User: What surface of PocR, the Pdu/cob regulatory protein of Enterobacteriaceae, does this nanobody cover?

Target: MTVKMKKALRYIDAHLSDDLRLEDVASHVYLSPYYFSKLFKKYQGIGFNAWVNRQRMVSARELLCHSGWSIASIARNLGFSQTSYFCKVFRQTYQITPQAYRQQINESSRPPSI

Starting nanobody: QLQLVESGGGLVQPGGSLRLSCEASGFISGSETNYWYRQAPGKQRELVAFIREDGKKAYADSVKGRFTISRDNAKNTVYLQMNSLRPEDTAIYYCAKGPKDLLSGELYWGKGTPVTVSS

Here is the predicted structure of the unmutated complex.
């Protein structure tokens, strides 16, 4: 993995919650967007947008389990402008909807009835 | 048995800074996410930030850009750097740790450290 690719991955990680564009990352590492796109896919095995969505999903389950925030607020916190798209990417990633996942966790953590 | 001890709280003027520490001791099994929560008087406890084992972080919108979570694995210590503090940040701050398996849902809690932001 090159020095420029490591720098790009750090930049992506630091900006996951922002409007993160391929062109901005390419500019940060002094590469053309075209060359960066090819290099990124070579080293990561998937395209830039798919990679970013996967990284945004890493924290999604913690937020669903432990934040108490609405699904819309979680989506926005993770950098999604559309809640429906977040739900689609989450279901594609984890094979369960965000709502169903949260309900599963809440049922497992529900305090005993008094 | 895992114990979490918060420190670094106190009284500070608006616009000031504090750094909270959460030192873990005792047996820690597996990789864990570290959390900071806070609870203001009469309010529900709310998530402030977390840091995952892989270093990914999340922040509540109310603190984003002002607070920074970090971890020193060598010291088993998690930090919350709080800058540009406001009166509404006044709360008891709690650190917590969760297991790698999120389906268990159980958190281990510290005792809390009070933070007061006032003139």

Reply: It covers a mostly helical patch around target Glu62 and His66, extending to Asp13, Trp69 and Asn77. All three CDRs and part of the framework take part. Numbering runs sequentially along each chain, not by an antibody scheme. Every structure and outcome here is computed, not measured. Each round changes the parent, meaning the best design so far.

User: Will p.Phe50Gly with p.Leu103Tyr let the binder engage the target more strongly?

Reply: No, far less strongly, by prediction. In the parent, CDR2 Phe50 rests on target Ser59, Glu62 and Leu63, and CDR3 Leu103 meets target Ile105. The variant has no reliable modelled position. Removing the ring may leave a hollow, but neither change is tested alone.

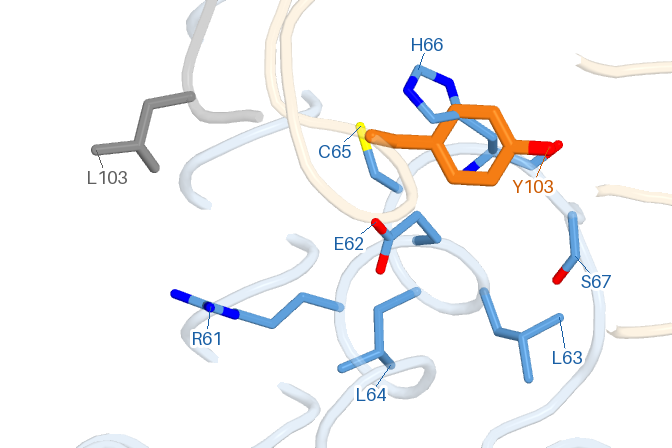
The p.Leu103Tyr change is overlaid on the parent's pose, with the old side chain gray, the new one orange and target Arg61 through Ser67 blue. Each close-up shows one of several predicted models, with close polar atoms joined by dashes; the text goes by what most predictions agree on, which may be fewer bonds.

User: Is p.Thr33Tyr worth pursuing for binding?

Reply: No, it is predicted to bind far worse. CDR1 Thr33 hydrogen-bonds to target Glu62, whereas the tyrosine variant cannot be placed with confidence. A rigid ring probably carries the hydroxyl too far out to keep that bond.

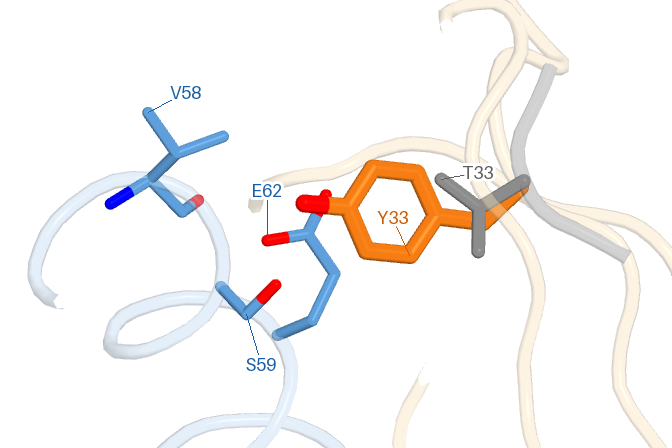
The p.Thr33Tyr change is overlaid on the parent's pose beside target Val58, Ser59 and Glu62.

User: Describe how p.Asp54Leu binds compared with the parent.

Reply: It is expected to bind far more weakly. CDR2 Asp54 only grazes target Val58, and the variant's placement is uncertain. The contacts do not explain so large a loss.

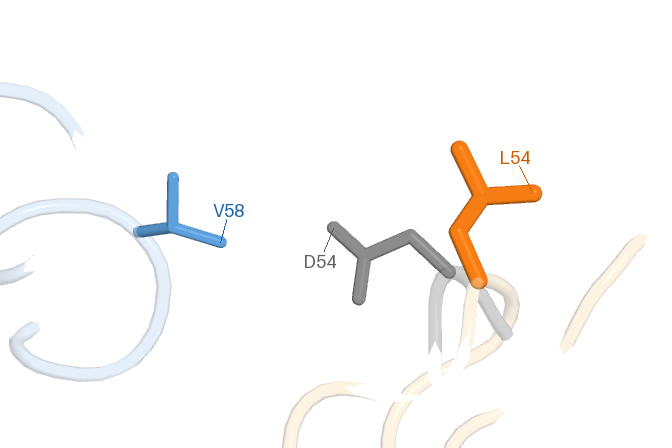
The p.Asp54Leu change is overlaid on the parent's pose near target Val58.

User: Does p.Lys56Arg bind less well than the parent?

Reply: Yes, less well in the prediction. CDR2 Lys56 forms a salt bridge with target Asp13, hydrogen-bonds to Gln55 and lies against Gln55 and Val58. Arginine keeps the charge but gives no dependable pose, suggesting that charge alone is not enough.

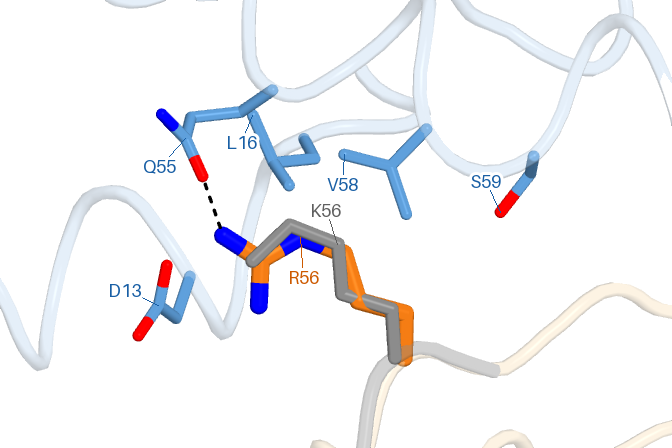
The p.Lys56Arg change appears with target Asp13, Gln55 and Val58.

User: Will p.Leu107Val strengthen the hold on the target?

Reply: No, the predicted hold is much weaker. CDR3 Leu107 leans on target His66, and with valine no convincing complex emerges. The shorter side chain may fail to reach the histidine ring.

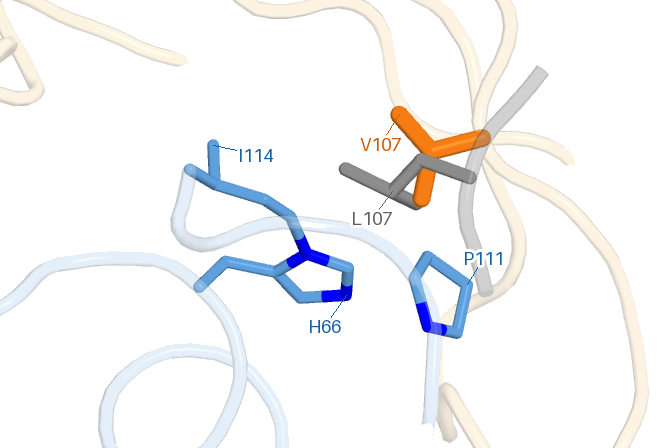
The p.Leu107Val change appears with target His66, Pro111 and Ile114.

User: Is p.Phe50Asp with p.Arg52Tyr worth pursuing?

Reply: No, modelled binding is far worse, with no trustworthy pose. CDR2 Arg52 normally forms a salt bridge with target Glu62 and hydrogen-bonds to the Val58 backbone. The pair removes that positive charge and puts an acid where binder Phe50 touches Glu62. Either change could be responsible.

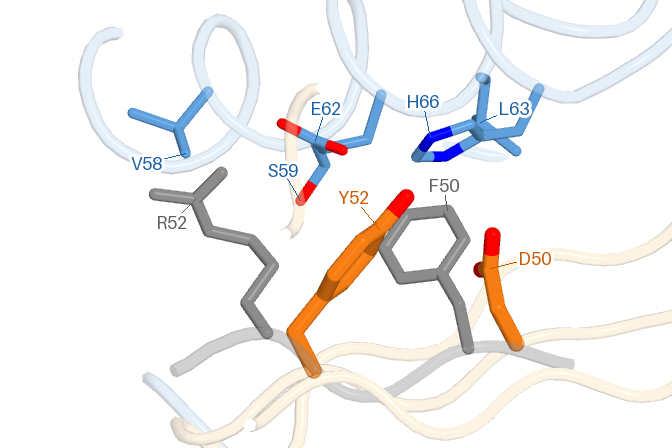
The p.Arg52Tyr and p.Phe50Asp changes appear with target Val58, Glu62 and Leu63.

User: How does p.Arg52Lys compare with the parent?

Reply: It is predicted to bind far more weakly, and its position is unresolved. Arginine's broad guanidinium group can serve target Glu62 and the Val58 backbone together, which lysine's amine probably cannot.

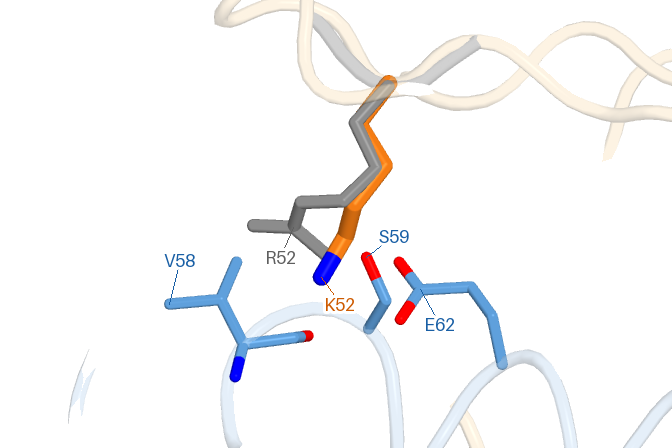
The p.Arg52Lys change is overlaid on the parent's pose beside target Val58, Ser59 and Glu62.

User: Does p.Glu32Asp with p.Lys56Arg bind less well?

Reply: Yes, far less well as modelled, without a reliable pose. The lysine that pairs with target Asp13 is again replaced. The loss exceeds that of p.Lys56Arg alone, so shortening CDR1 Glu32 seems to add harm, though it has no steady target contact to explain why.

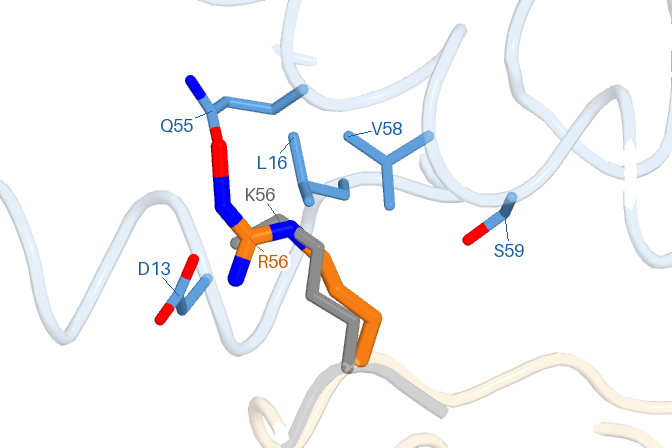
The p.Lys56Arg change is shown among target Asp13, Leu16, Gln55 and Val58.

User: Will p.Tyr59Thr let the binder engage more strongly?

Reply: No, predicted engagement is far weaker, so the starting design remains the parent. CDR2 Tyr59 makes a backbone hydrogen bond with target Asn77, and the variant has no clear placement. Threonine could in principle keep such a bond, so that contact leaves the loss unexplained.

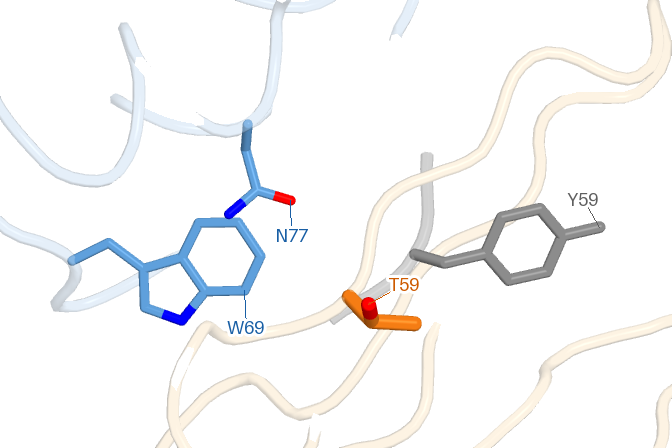
The p.Tyr59Thr change appears with target Trp69 and Asn77.

User: Is p.Leu102Ile worth pursuing for binding?

Reply: Yes, it is predicted to bind better and becomes the parent. CDR3 Leu102 lies against target Arg61 and Glu62, while isoleucine meets Arg61 and Cys65. Branching nearer the backbone may fit this stretch of helix more snugly.

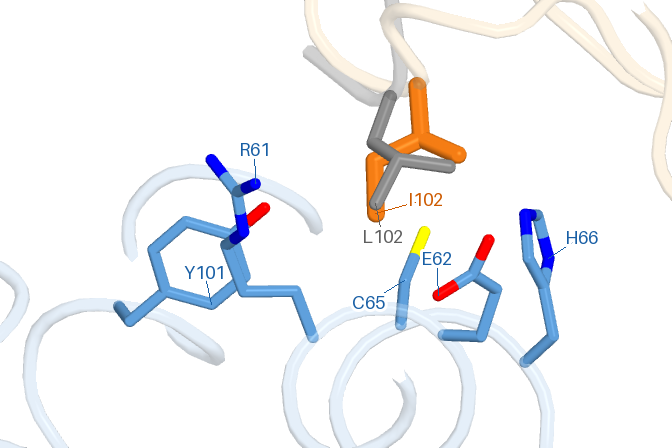
The p.Leu102Ile change appears with target Arg61, Glu62 and Cys65.

User: Describe how p.Thr33Arg with p.Lys56Trp binds compared with this parent.

Reply: It binds far more tightly in the prediction, and both changes carry forward. Binder Arg33 replaces a hydrogen bond to target Glu62 with a salt bridge and packing. Trp56 gives up lysine's salt bridge with target Asp13 to nestle among Ala14, Leu16, Ser59, Leu63 and Leu78, hydrogen-bonding to Ser17. That largely nonpolar pocket plausibly suits an indole ring.

The pose also shifts. Binder Arg52 leaves the target Val58 backbone for hydrogen bonds to Ser59 and the Asp13 backbone. Binder Leu47 gains a backbone hydrogen bond with target Trp69, and binder Phe50 loses touch with target Ser59 and Glu62. This round cannot divide the credit between the changes.

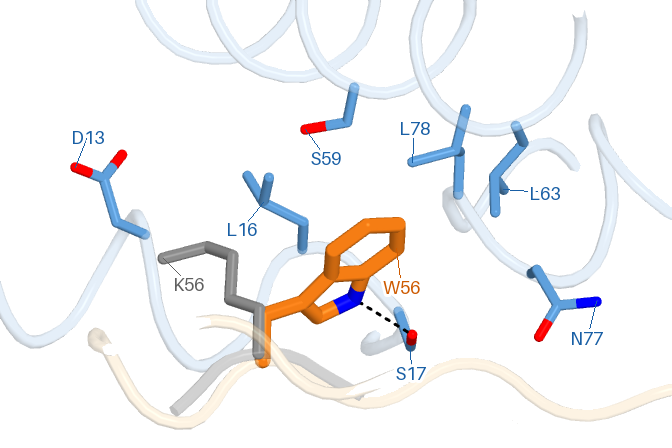
The p.Lys56Trp change is shown with the old binder overlaid on the new pose, near target Leu16, Ser17, Leu63 and Leu78.

User: Does p.Arg33Thr with p.Trp56Arg bind less well than the parent?

Reply: Yes, predicted binding falls sharply, and no credible pose remains. The pair removes both the Arg33 salt bridge to target Glu62 and the ring that fills the pocket, so their effects cannot be separated here.

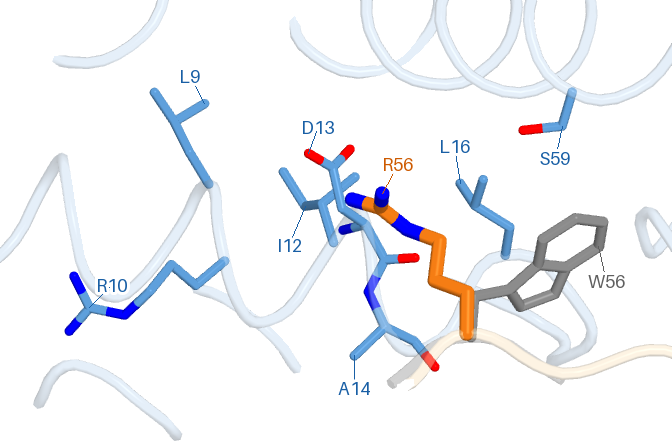
The p.Trp56Arg change is overlaid on the parent's pose near target Asp13, Ala14, Leu16 and Ser59.

User: Will p.Trp56Tyr make engagement stronger?

Reply: No, it is predicted to be far weaker. Tyrosine touches target Leu16, Ser17 and Leu78 and hydrogen-bonds to the Asn77 backbone, but lacks tryptophan's contacts with Ala14, Ser59 and Leu63. The smaller ring apparently underfills the pocket.

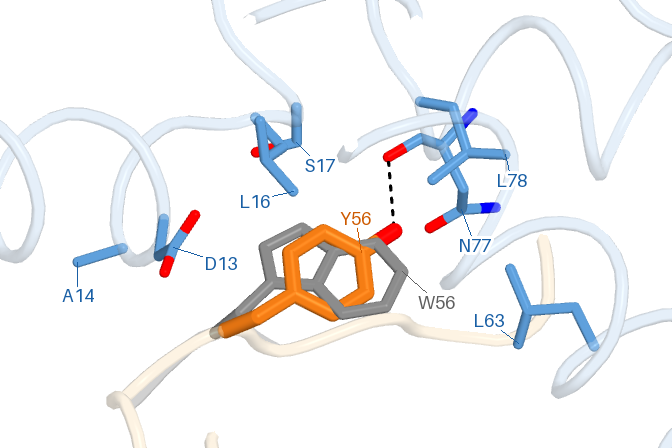
The p.Trp56Tyr change appears with target Ala14, Leu16, Ser17, Asn77 and Leu78.

User: Is p.Trp56Arg alone worth pursuing?

Reply: No, it is expected to bind far worse. Even with binder Arg33 retained, the complex is poorly defined. A charged, flexible side chain is probably a poor substitute for indole against target Leu16, Leu63 and Leu78.

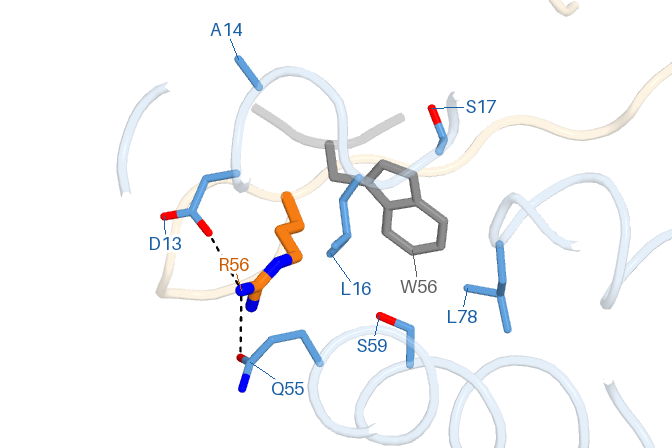
The p.Trp56Arg change appears with target Asp13, Leu16, Ser17 and Leu78.

User: How does p.Ala58Met bind relative to the parent?

Reply: Far more weakly, according to the prediction. CDR2 Ala58 tucks against target Leu63, Trp69 and Asn77, while the methionine variant finds no settled position. There seems to be little room beyond a methyl group.

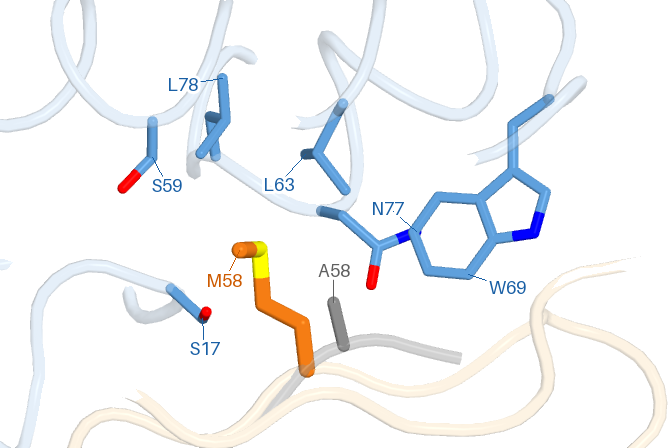
The p.Ala58Met change appears with target Leu63, Trp69, Asn77 and Leu78.

User: Does p.Ala58Val bind less well?

Reply: Yes, less well as modelled, though the loss is smaller than with methionine. Valine still meets target Trp69 and Asn77 but loses Leu63. Hydrogen bonds from binder Tyr35 to target His66 and binder Tyr59 to target Asn77 disappear, and binder Ile102 leaves target Arg61. The added bulk may nudge the surfaces apart.

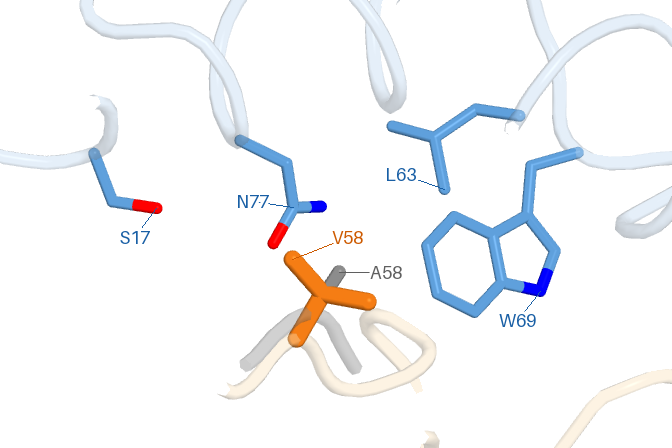
The p.Ala58Val change appears with target Ser17, Leu63, Trp69 and Asn77.

User: Will p.Leu107Tyr let the binder engage more strongly?

Reply: No, about as strongly by prediction, so the parent stays. Tyrosine keeps leucine's packing against target His66 and adds a hydrogen bond to it. Binder Trp109 picks up target Ser113 and Ile114, while binder Phe50 loses target Leu63. New contacts need not bring a net gain.

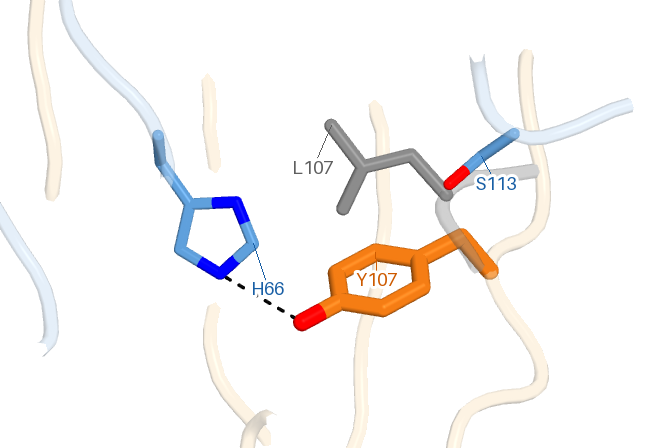
The p.Leu107Tyr change appears with target His66 and Ser113.

User: Is p.Asp54Thr worth pursuing for binding?

Reply: Yes, predicted binding improves, and it becomes the parent. In the shifted pose, binder Asp54 sits against target Asp13, another negative charge. Threonine keeps the packing and hydrogen-bonds to that acid, probably relieving repulsion. Binder Arg52 also trades its bond to the Asp13 backbone for a salt bridge with the side chain. Leucine removes the charge too, but it offers no hydroxyl, and its round precedes the shift.

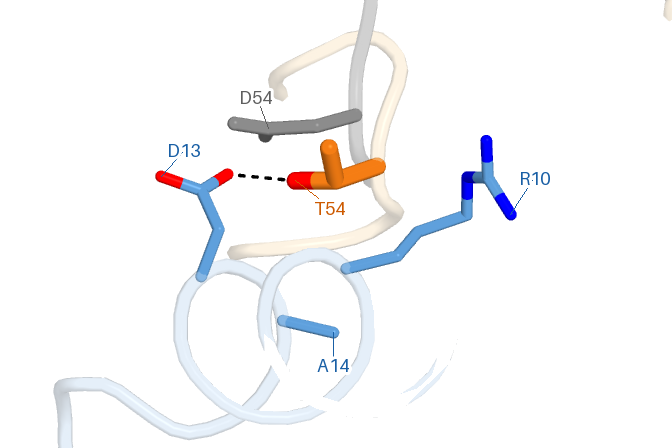
The p.Asp54Thr change appears with target Arg10, Asp13 and Ala14.

User: Describe how p.Lys100Gly binds compared with the parent.

Reply: It is predicted to bind much as the parent does and is not kept. CDR3 Lys100 only brushes target Glu62, and glycine makes no lasting contact. Binder Glu53 gains a salt bridge with target Arg10, and binder Leu103 meets target Arg61, without evident benefit.

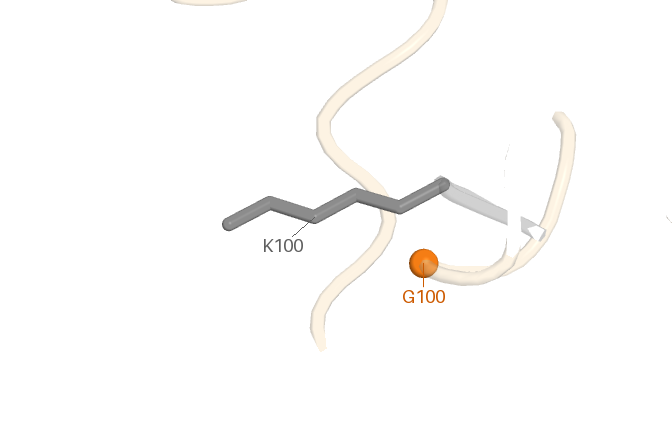
The p.Lys100Gly change is shown with no target residue near enough to draw.

User: Which design is best overall?

Reply: The one combining p.Thr33Arg, p.Asp54Thr, p.Lys56Trp and p.Leu102Ile. Its interface is confidently modelled, and it is predicted to bind far better than the start.

Its sequence: QLQLVESGGGLVQPGGSLRLSCEASGFISGSERNYWYRQAPGKQRELVAFIRETGWKAYADSVKGRFTISRDNAKNTVYLQMNSLRPEDTAIYYCAKGPKDILSGELYWGKGTPVTVSS

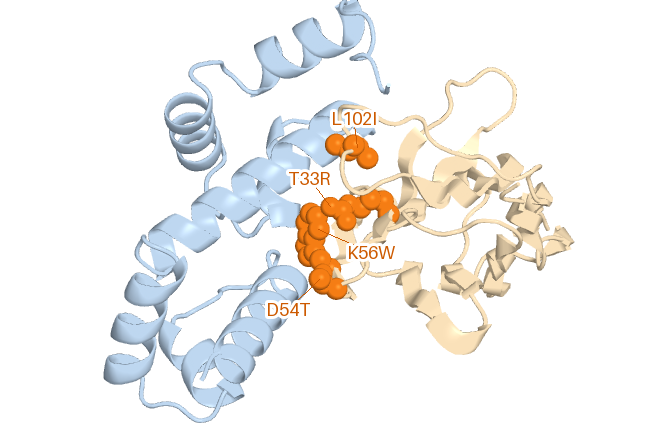
The whole final complex shows the target in pale blue and the binder in pale orange, with side chains that differ from the start as orange spheres.

User: What does this target want from a binder?

Reply: The predictions favor a filled nonpolar pocket with partners for the acids beside it. That means tryptophan at binder position 56, against target Ala14, Leu16 and Leu78, and arginines at 33 and 52 facing target Glu62, although Arg33's own contribution is never isolated. Target Asp13 suits binder Arg52 and a neutral hydrogen-bond donor at 54.

They also favor a small alanine at binder position 58, isoleucine at 102, and leucine or tyrosine at 107 to reach target His66. The framework completes the interface, with Tyr37 at target His66, Leu47 and Ala60 at target Trp69, and Asp61 at target Arg76.

The predictions argue against tyrosine or arginine at 56, extra bulk at 58, lysine at 52, valine at 107 and an acid beside target Asp13. In the starting design, they also disfavor tyrosine at 33, leucine at 54 and threonine at 59. Binder Phe50 is prudent to keep, though its replacements are only tested alongside other changes.